Substitutions in an antibody Fv designed against a Kineococcus enzyme related to lactoylglutathione lyase

Target sequence: MPRVNAVTFLVRTGDGPDAVAWYSRLLGRGPDVSPLADLHEWELVPGAWLQVATGAAGVTPSSFRVRFGVADLTAAITAARDLGVAVKDPEVLPGTVAWTDLSDPWGNPLGLFQELAGSS

Starting Fv, with the heavy chain (HC) and light chain (LC) each numbered sequentially: VH: EVQLVQSGPEVKKPGASIKVSCRASGYTSDDDRITWVRQAPGQGLEWMGWIMLSGGIINSAQKFQGRVTMTTDTSTSTAYMEVRSLRSDDTAVYYCARREQTKDGGNSLAYWGQGTLVTVSS VL: DIVMTQSPLSLPVTLGQPASISCRSSRGLRKFDYNTLLNWFQQRPGQSPRRLIHNLSNRDSGVPDRFSGSGSRTDFTLKISRVEAEDVGVYYCMQSLRGPYTFGQGTKVEIK

Predicted complex (target, then binder):
């Protein structure tokens, strides 16, 4: 089997400006590349892209959850709550990971997590 | 048909602020962007950031985030860039620029304003 | 941040002869499902910059076909097949793959 060397995550959303605004506030910057008027993309890490396709009528939420790993989950939760996002207090597996889930305004399942490895 | 018209040249003292305007015509999308690039005398081009005309979203270089504010007025299709606490090394021509709105126009700066010379001198 | 490095920084040329400008990026500029996000600009004396090439090799409308762009992963070239007097100015490469977008230092083309 050939080695996988890149991954993309596509979410479908409604109105373009609203979707771009929401994801830009969540991610802390605007899109890195917008190949089409209705396609906006962020490189989350080298070789991994979030693709936001806009302008869909009658959005059906994705069946996949995209979780963003962050260095400071508490700060990320605060930032998401400041945007009006309903975000629960994190679940914690001690010494391993903390995480919480959320949704975008179109019902796409998202999440935030932080590795808790103290020696790595 | 696409035009970017900038405000005229200005002379400022150190410590003052400057607000440069850029009026866009011919745009057709709510996610139109105005990009700001500066060029000190005899120097190269330096990307500052961009703002969406419709939503005020900013993507900017870290070095500018503390002193530079970008805003828009959608009723006049005008973007503004303000530099506060001016220093002599902020003397530059400030350009606004815009990408193409077509599918193959690239993710870069197809159209440029005429430039606004800002001179900071004591 | 992606660093863009141009060479040469000064390029004296003879009218009618070819010219070549190099640009190197600190990482690959190809977006695997779209294009290579490398662009070339020309700035004539006293004028605003003008985009010549976008997406590695696509000439902008109204740009003479004596200008061509090429390259691979991190090494890029702008060529002028036969230099004309109007080609005097400074040329910049720029990456538009990832913010902050960054320019090379510029290459000043002069007639010798």
């Amino acid at each position: 089997m050939p080695r996988v060397n890149a991954v993309t995550f596509l979410v479908r959303t409604g109105d373009g400006p609203d979707a771009v605004a929401w994801y830009s506030r969540l991610l802390g910057r605007g899109p890195d590349v917008s190949p089409l008027a209705d396609l906006h993309e962020w490189e989350l890490v080298p070789g991994a892209w979030l693709q936001v396709a806009t302008g869909a009528a009658g959005v059906t939420p994705s069946s996949f959850r995209v979780r963003f790993g962050v260095a400071d989950l508490t700060a990320a939760i605060t930032a998401a709550r400041d945007l009006g996002v309903a975000v629960k207090d994190p679940e914690v597996l001690p010494g391993t990971v903390a995480w919480t889930d959320l949704s975008d305004p179109w019902g796409n399942p998202l999440g935030l997590f932080q590795e808790l490895a103290g020696s790595s | 048909e696409v035009q970017l018209v900038q405000s005229g040249p200005e002379v400022k003292k150190p410590g003052a602020s400057i607000k440069v305007s850029c009026r866009a015509s011919g745009y057709t999308s709510d996610d139109d962007r105005i990009t700001w690039v500066r060029q000190a005398p005899g120097q190269g081009l330096e990307w500052m950031g961009w703002i969406m005309l419709s939503g005020g979203i900013i993507n900017s270089a870290q070095k500018f985030q503390g002193r530079v504010t970008m805003t828009t007025d959608t009723s006049t299709s005008t973007a503004y860039m303000e530099v506060r606490s001016l220093r002599s090394d902020d003397t530059a021509v400030y350009y606004c620029a815009r990408r193409e709105q077509t599918k193959d126009g690239g993710n870069s700066l197809a159209y440029w304003g005429q430039g606004t010379l800002v001179t900071v001198s004591s | 941040d992606i660093v863009m490095t141009q060479s040469p920084l000064s390029l004296p040329v003879t009218l009618g002869q070819p010219a070549s400008i190099s640009c190197r990026s600190s990482r690959g500029l190809r977006k695997f499902d779209y294009n290579t996000l490398l662009n070339w600009f020309q700035q004539r004396p006293g004028q605003s910059p003008r985009r010549l090439i976008h997406n590695l090799s696509n000439r902008d409308s109204g740009v003479p076909d004596r200008f061509s762009g090429s390259g691979s992963r991190t090494d890029f070239t702008l060529k002028i097949s036969r230099v004309e007097a109007e080609d005097v100015g400074v040329y910049y490469c720029m990456q538009s793959l990832r913010g902050p977008y960054t320019f090379g230092q510029g290459t000043k083309v002069e007639i010798k």

All structures and binding outcomes here were computed, and none was measured.

The first trial made LC K31→L/F32→S in CDR-L1 of the starting design, the initial template. K31 had formed a salt bridge with target E41 and packed against V33 and W49, while F32 lay against target A6, T8 and W49. In complex with the target, the variant had greatly reduced predicted affinity. No reliable pose emerged, plausibly because a charge pair and an aromatic contact were removed together.

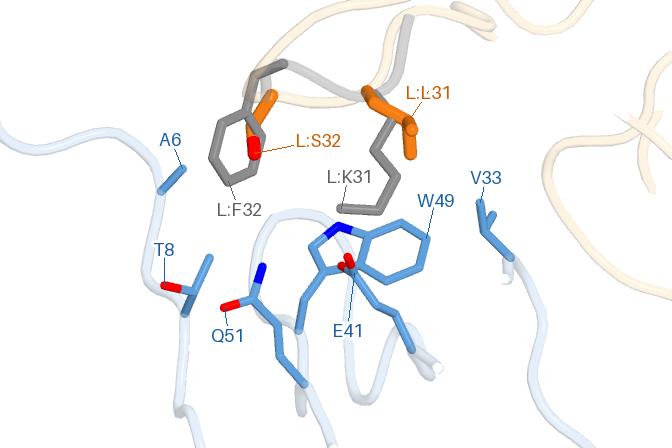
LC K31→L/F32→S overlaid on the template pose near target T8, V33, E41 and W49, with old side chains gray, new ones orange and target residues blue. Dashes in these pictures mark polar contacts in a single prediction; a bond that most other predictions lack is treated as absent in the text.

LC S96→E altered a CDR-L3 serine that grazed target D32 and V33. It was a predicted loser for binding by a wide margin. The complex could not be modelled with confidence; a larger, acidic side chain may be unwelcome near D32.

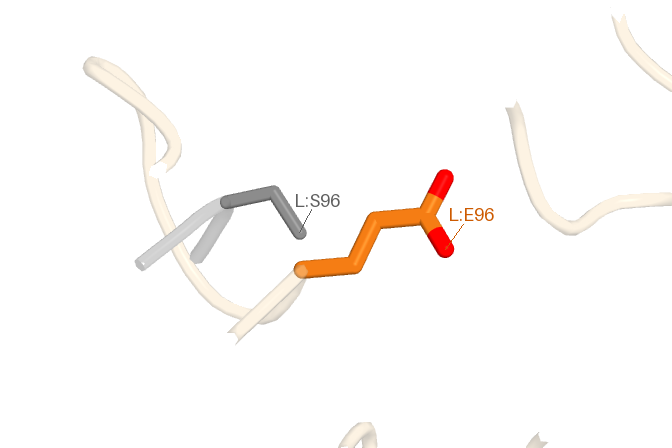
LC S96→E, with no target residue close enough to be drawn.

HC I57→V/G106→I was combined with LC R98→K. I57 had rested on target helix residues V20, A21 and S24, G106 had no stable contact, and R98 paired with target E43 while lying near the like-charged R29. Against the template, the computed outcome was strongly negative. With no dependable pose, the loss could not be traced to one substitution.

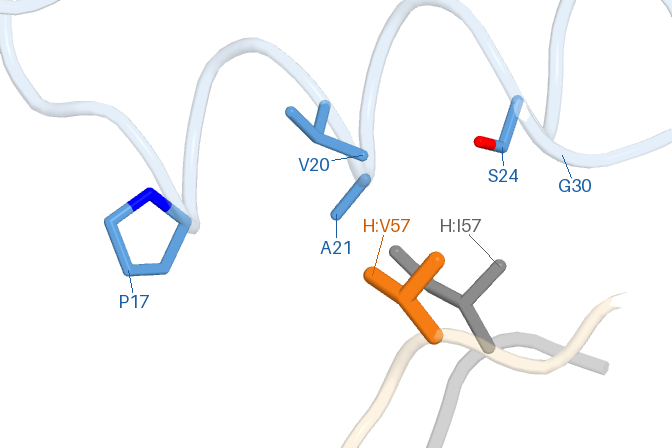
HC I57→V beside target V20, A21 and S24.

LC K31→R/L37→F changed the lysine paired with target E41 and a CDR-L1 leucine touching target V33. This variant was predicted to bind more tightly and became the template. R31 kept the E41 bridge and W49 contact, and F37 still met V33. LC R98 gained packing against target E43, while HC N107 lost its contacts with target V33 and S34. The larger side chains may have filled the interface better, though neither was tested alone.

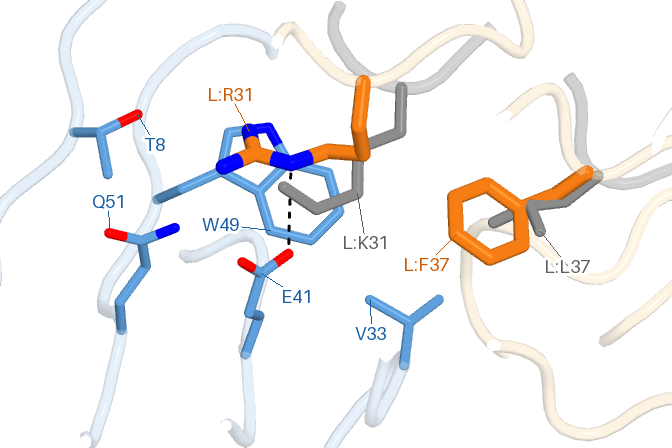
LC K31→R/L37→F with target V33, E41 and W49.

LC F32→G/S96→E replaced the ring now resting on target T8 and the serine at the edge of target D32 and V33. The variant was a far weaker predicted binder than the template. G32 made no lasting contact, E96 gained none, and HC N107 lost its hydrogen bond to the target D32 backbone. Given its earlier result alone, S96→E could have accounted for the decline.

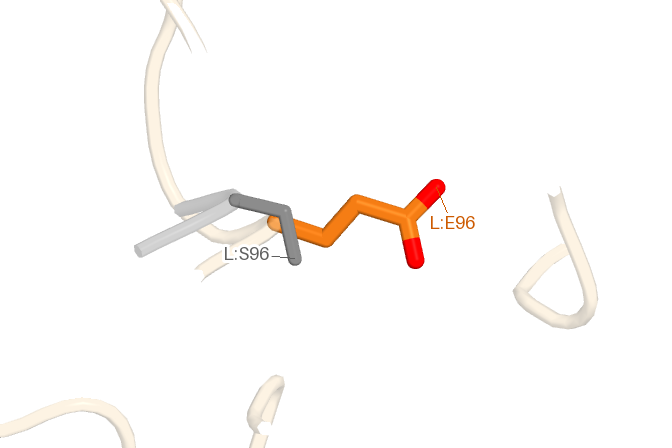
LC S96→E, shown without target residues because none is near enough.

LC R27→G removed a CDR-L1 side chain that formed a salt bridge with target E43. Predicted affinity was severely compromised. No convincing pose was found, suggesting that this bridge was an anchor, although glycine may also have loosened the loop.

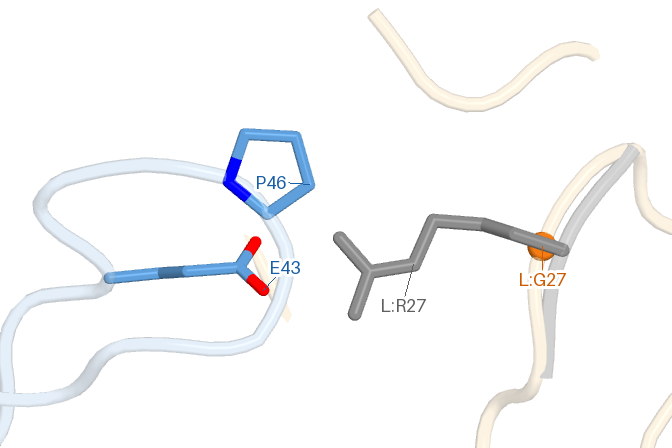
LC R27→G overlaid on the template pose, with target E43 and P46.

HC G55→N added a side chain at a CDR-H2 position with no persistent target contact. The substitution enhanced the modelled affinity of the complex and was carried forward. N55 lightly touched target P17, A21 and R25; HC D30 gained packing on target P17, and HC I57 lost it on V20. A small polar group may have suited the helix edge, but such slight contacts explained the gain only in part.

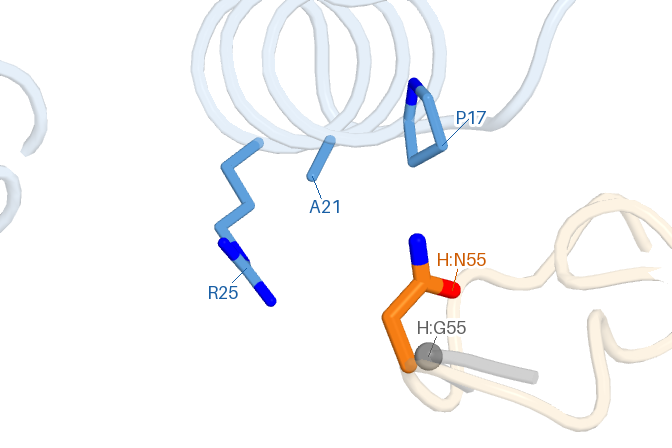
HC G55→N next to target P17, A21 and R25.

HC I57→V/G106→I was then tried without the LC substitution. I57 now lay on target A21, S24 and R25, and G106 brushed target S34. The pair was predicted to lose to the template. V57 packed against target V20, A21 and S24, while I106 made a backbone hydrogen bond with target P35 and touched L36 and A37. HC N55 bonded to the target P17 backbone, but LC Y34 lost target P35. The added contacts may have come at the cost of a poorer fit along the target loop.

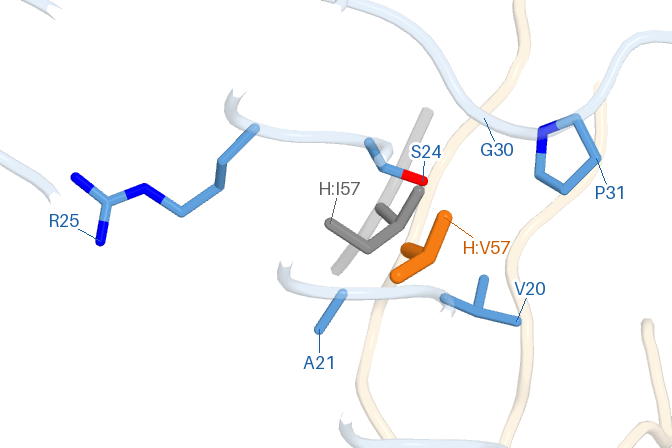
HC I57→V with target V20, A21, S24 and R25.

HC Q101→G/D104→E was combined with LC R98→K. Neither CDR-H3 residue had held a steady contact, whereas R98 packed against target D32 and E43, bridged to E43 and lay near R29. The computed outcome was positive for binding, and all three substitutions entered the template. K98 kept the packing and bridge without the close approach to R29. G101 and E104 stayed clear of the target, but HC T102 gained contact with target A37. Relieved repulsion or a reshaped CDR-H3 could each have contributed.

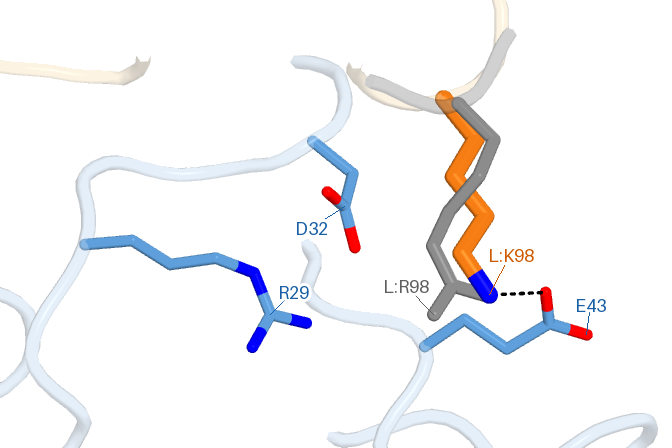
LC R98→K among target R29, D32 and E43.

HC G106→I was paired with LC L97→I. G106 now shared a backbone hydrogen bond with target S34, and L97 packed against target W49. The variant was expected to bind much less tightly. I97 retained W49, while I106 moved onto target P35, as did HC K103, and the S34 bond passed to HC E104. LC R31, Y34 and F37 lost contacts with target T8, L39 and P35, respectively. Every variant containing I106 had fared worse, suggesting that bulk there disturbed the fit, though it was never isolated.

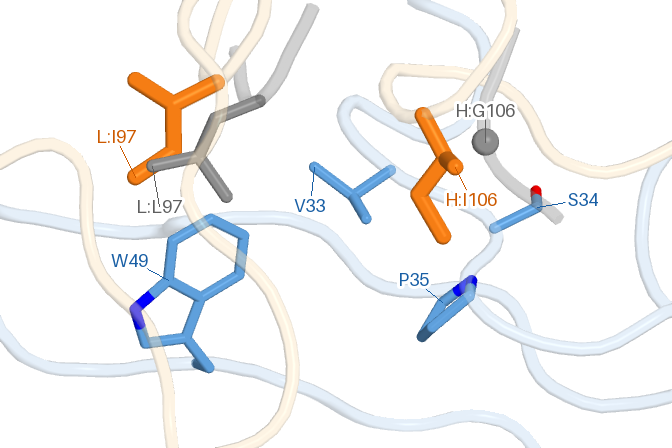
LC L97→I and HC G106→I with target V33, S34, P35 and W49.

LC F32→W enlarged the ring lying on target T8. The result was a weaker predicted binder. W32 only skimmed target T8 and Q51, LC R31 lost its hydrogen bond to T8, and LC Y34 left target L39. The indole was probably too large to sit flush against the strand.

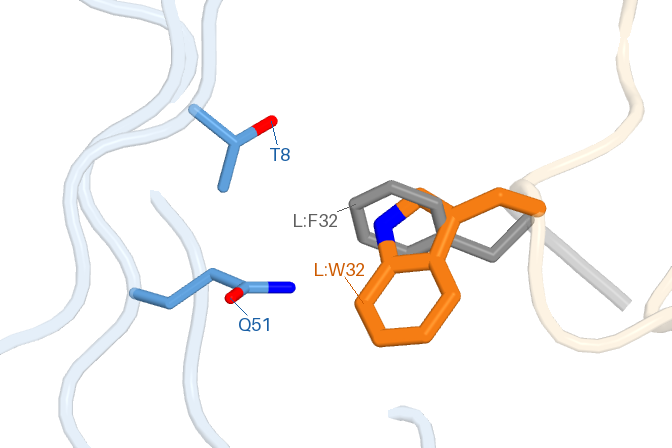
LC F32→W near target T8 and Q51.

HC W50→I was combined with LC K98→Y. W50, in CDR-H2, had covered target G30 and P31, and K98 had bridged to target E43. Predicted affinity was heavily compromised. No trustworthy pose remained, and losing either the broad ring or the positive charge could have been responsible.

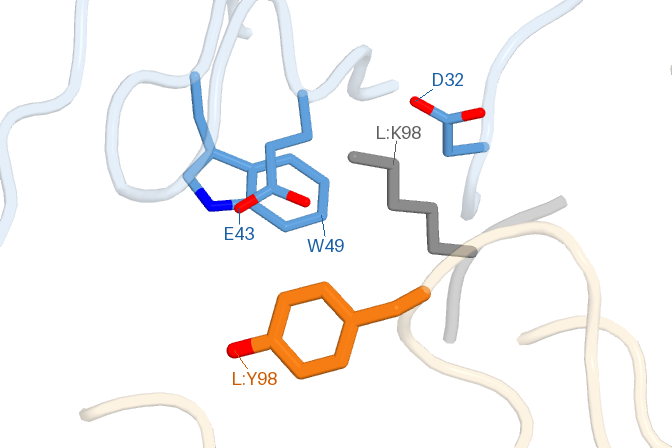
LC K98→Y with target D32, E43 and W49.

HC R33→K exchanged a CDR-H1 arginine that hydrogen-bonded to target S34. Despite conserving charge, it sharply reduced the predicted affinity of the complex. K33 scarcely reached S34, implying that the length and hydrogen-bonding geometry of arginine mattered.

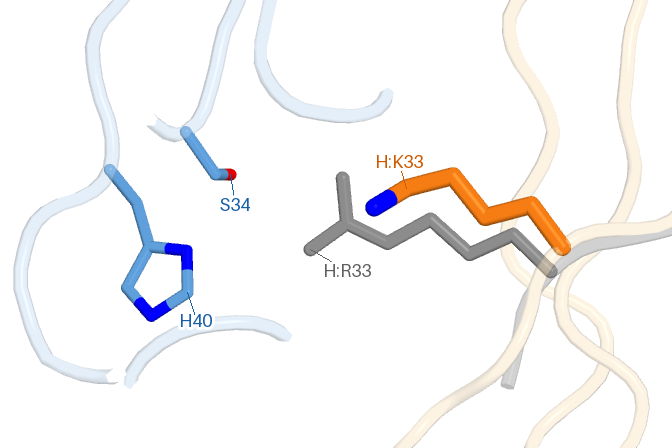
HC R33→K with target S34 and H40.

HC N59→D was combined with LC F37→Y. N59 had hydrogen-bonded to the backbone of target G30 and P31, and F37 packed against target V33 and P35. The pair was a heavy predicted loser for binding. D59 lost those bonds and placed a negative charge near target D32, while Y37 kept only V33. Despite a few gains elsewhere, HC G106, LC R31 and LC Y34 also lost contacts. Exchanging an amide donor for a repelled carboxylate was a likely cause, but the tyrosine may have contributed.

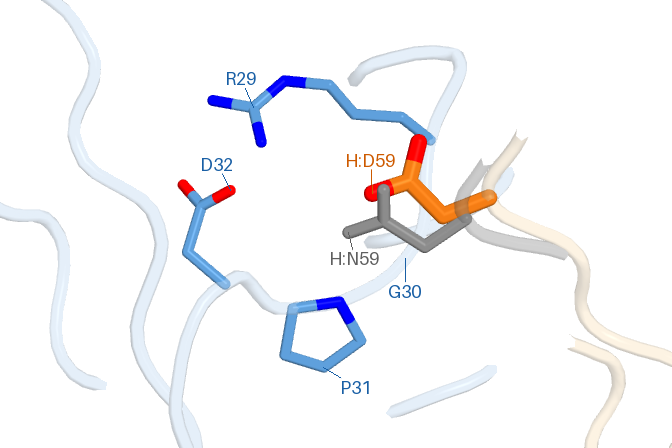
HC N59→D with target R29, G30, P31 and D32.

The best design carried HC G55→N/Q101→G/D104→E and LC K31→R/L37→F/R98→K. It was predicted to bind far better than the starting Fv, with a confidently modelled interface.

Final sequence: VH: EVQLVQSGPEVKKPGASIKVSCRASGYTSDDDRITWVRQAPGQGLEWMGWIMLSNGIINSAQKFQGRVTMTTDTSTSTAYMEVRSLRSDDTAVYYCARREGTKEGGNSLAYWGQGTLVTVSS VL: DIVMTQSPLSLPVTLGQPASISCRSSRGLRRFDYNTFLNWFQQRPGQSPRRLIHNLSNRDSGVPDRFSGSGSRTDFTLKISRVEAEDVGVYYCMQSLKGPYTFGQGTKVEIK

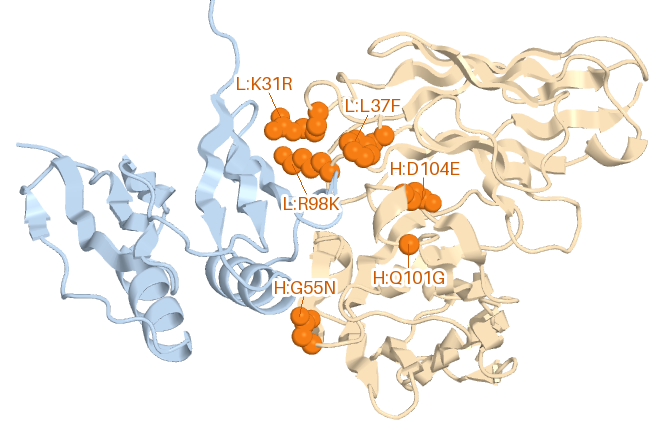
The final complex, with the target pale blue, the binder pale orange and side chains differing from the start as orange spheres.

Overall, the predictions favored positive side chains facing the target's acidic strand: LC R31 at E41, and LC R27 and K98 at E43. Along the target loop from G30 to A37, they favored hydrogen bonds from HC R33, N59 and G106 and LC Y101, with aromatic packing from HC W50 and LC Y34 and F37. LC F32 suited target T8, LC L97 covered W49, and HC I57 and the small, polar N55 met the helix. They disfavored removing the salt bridges, placing acids near target D32, substituting lysine at HC 33 or enlarging LC F32. On evidence from combined substitutions only, they also disfavored bulk at HC 106 and loss of the rings at HC 50 and LC 32.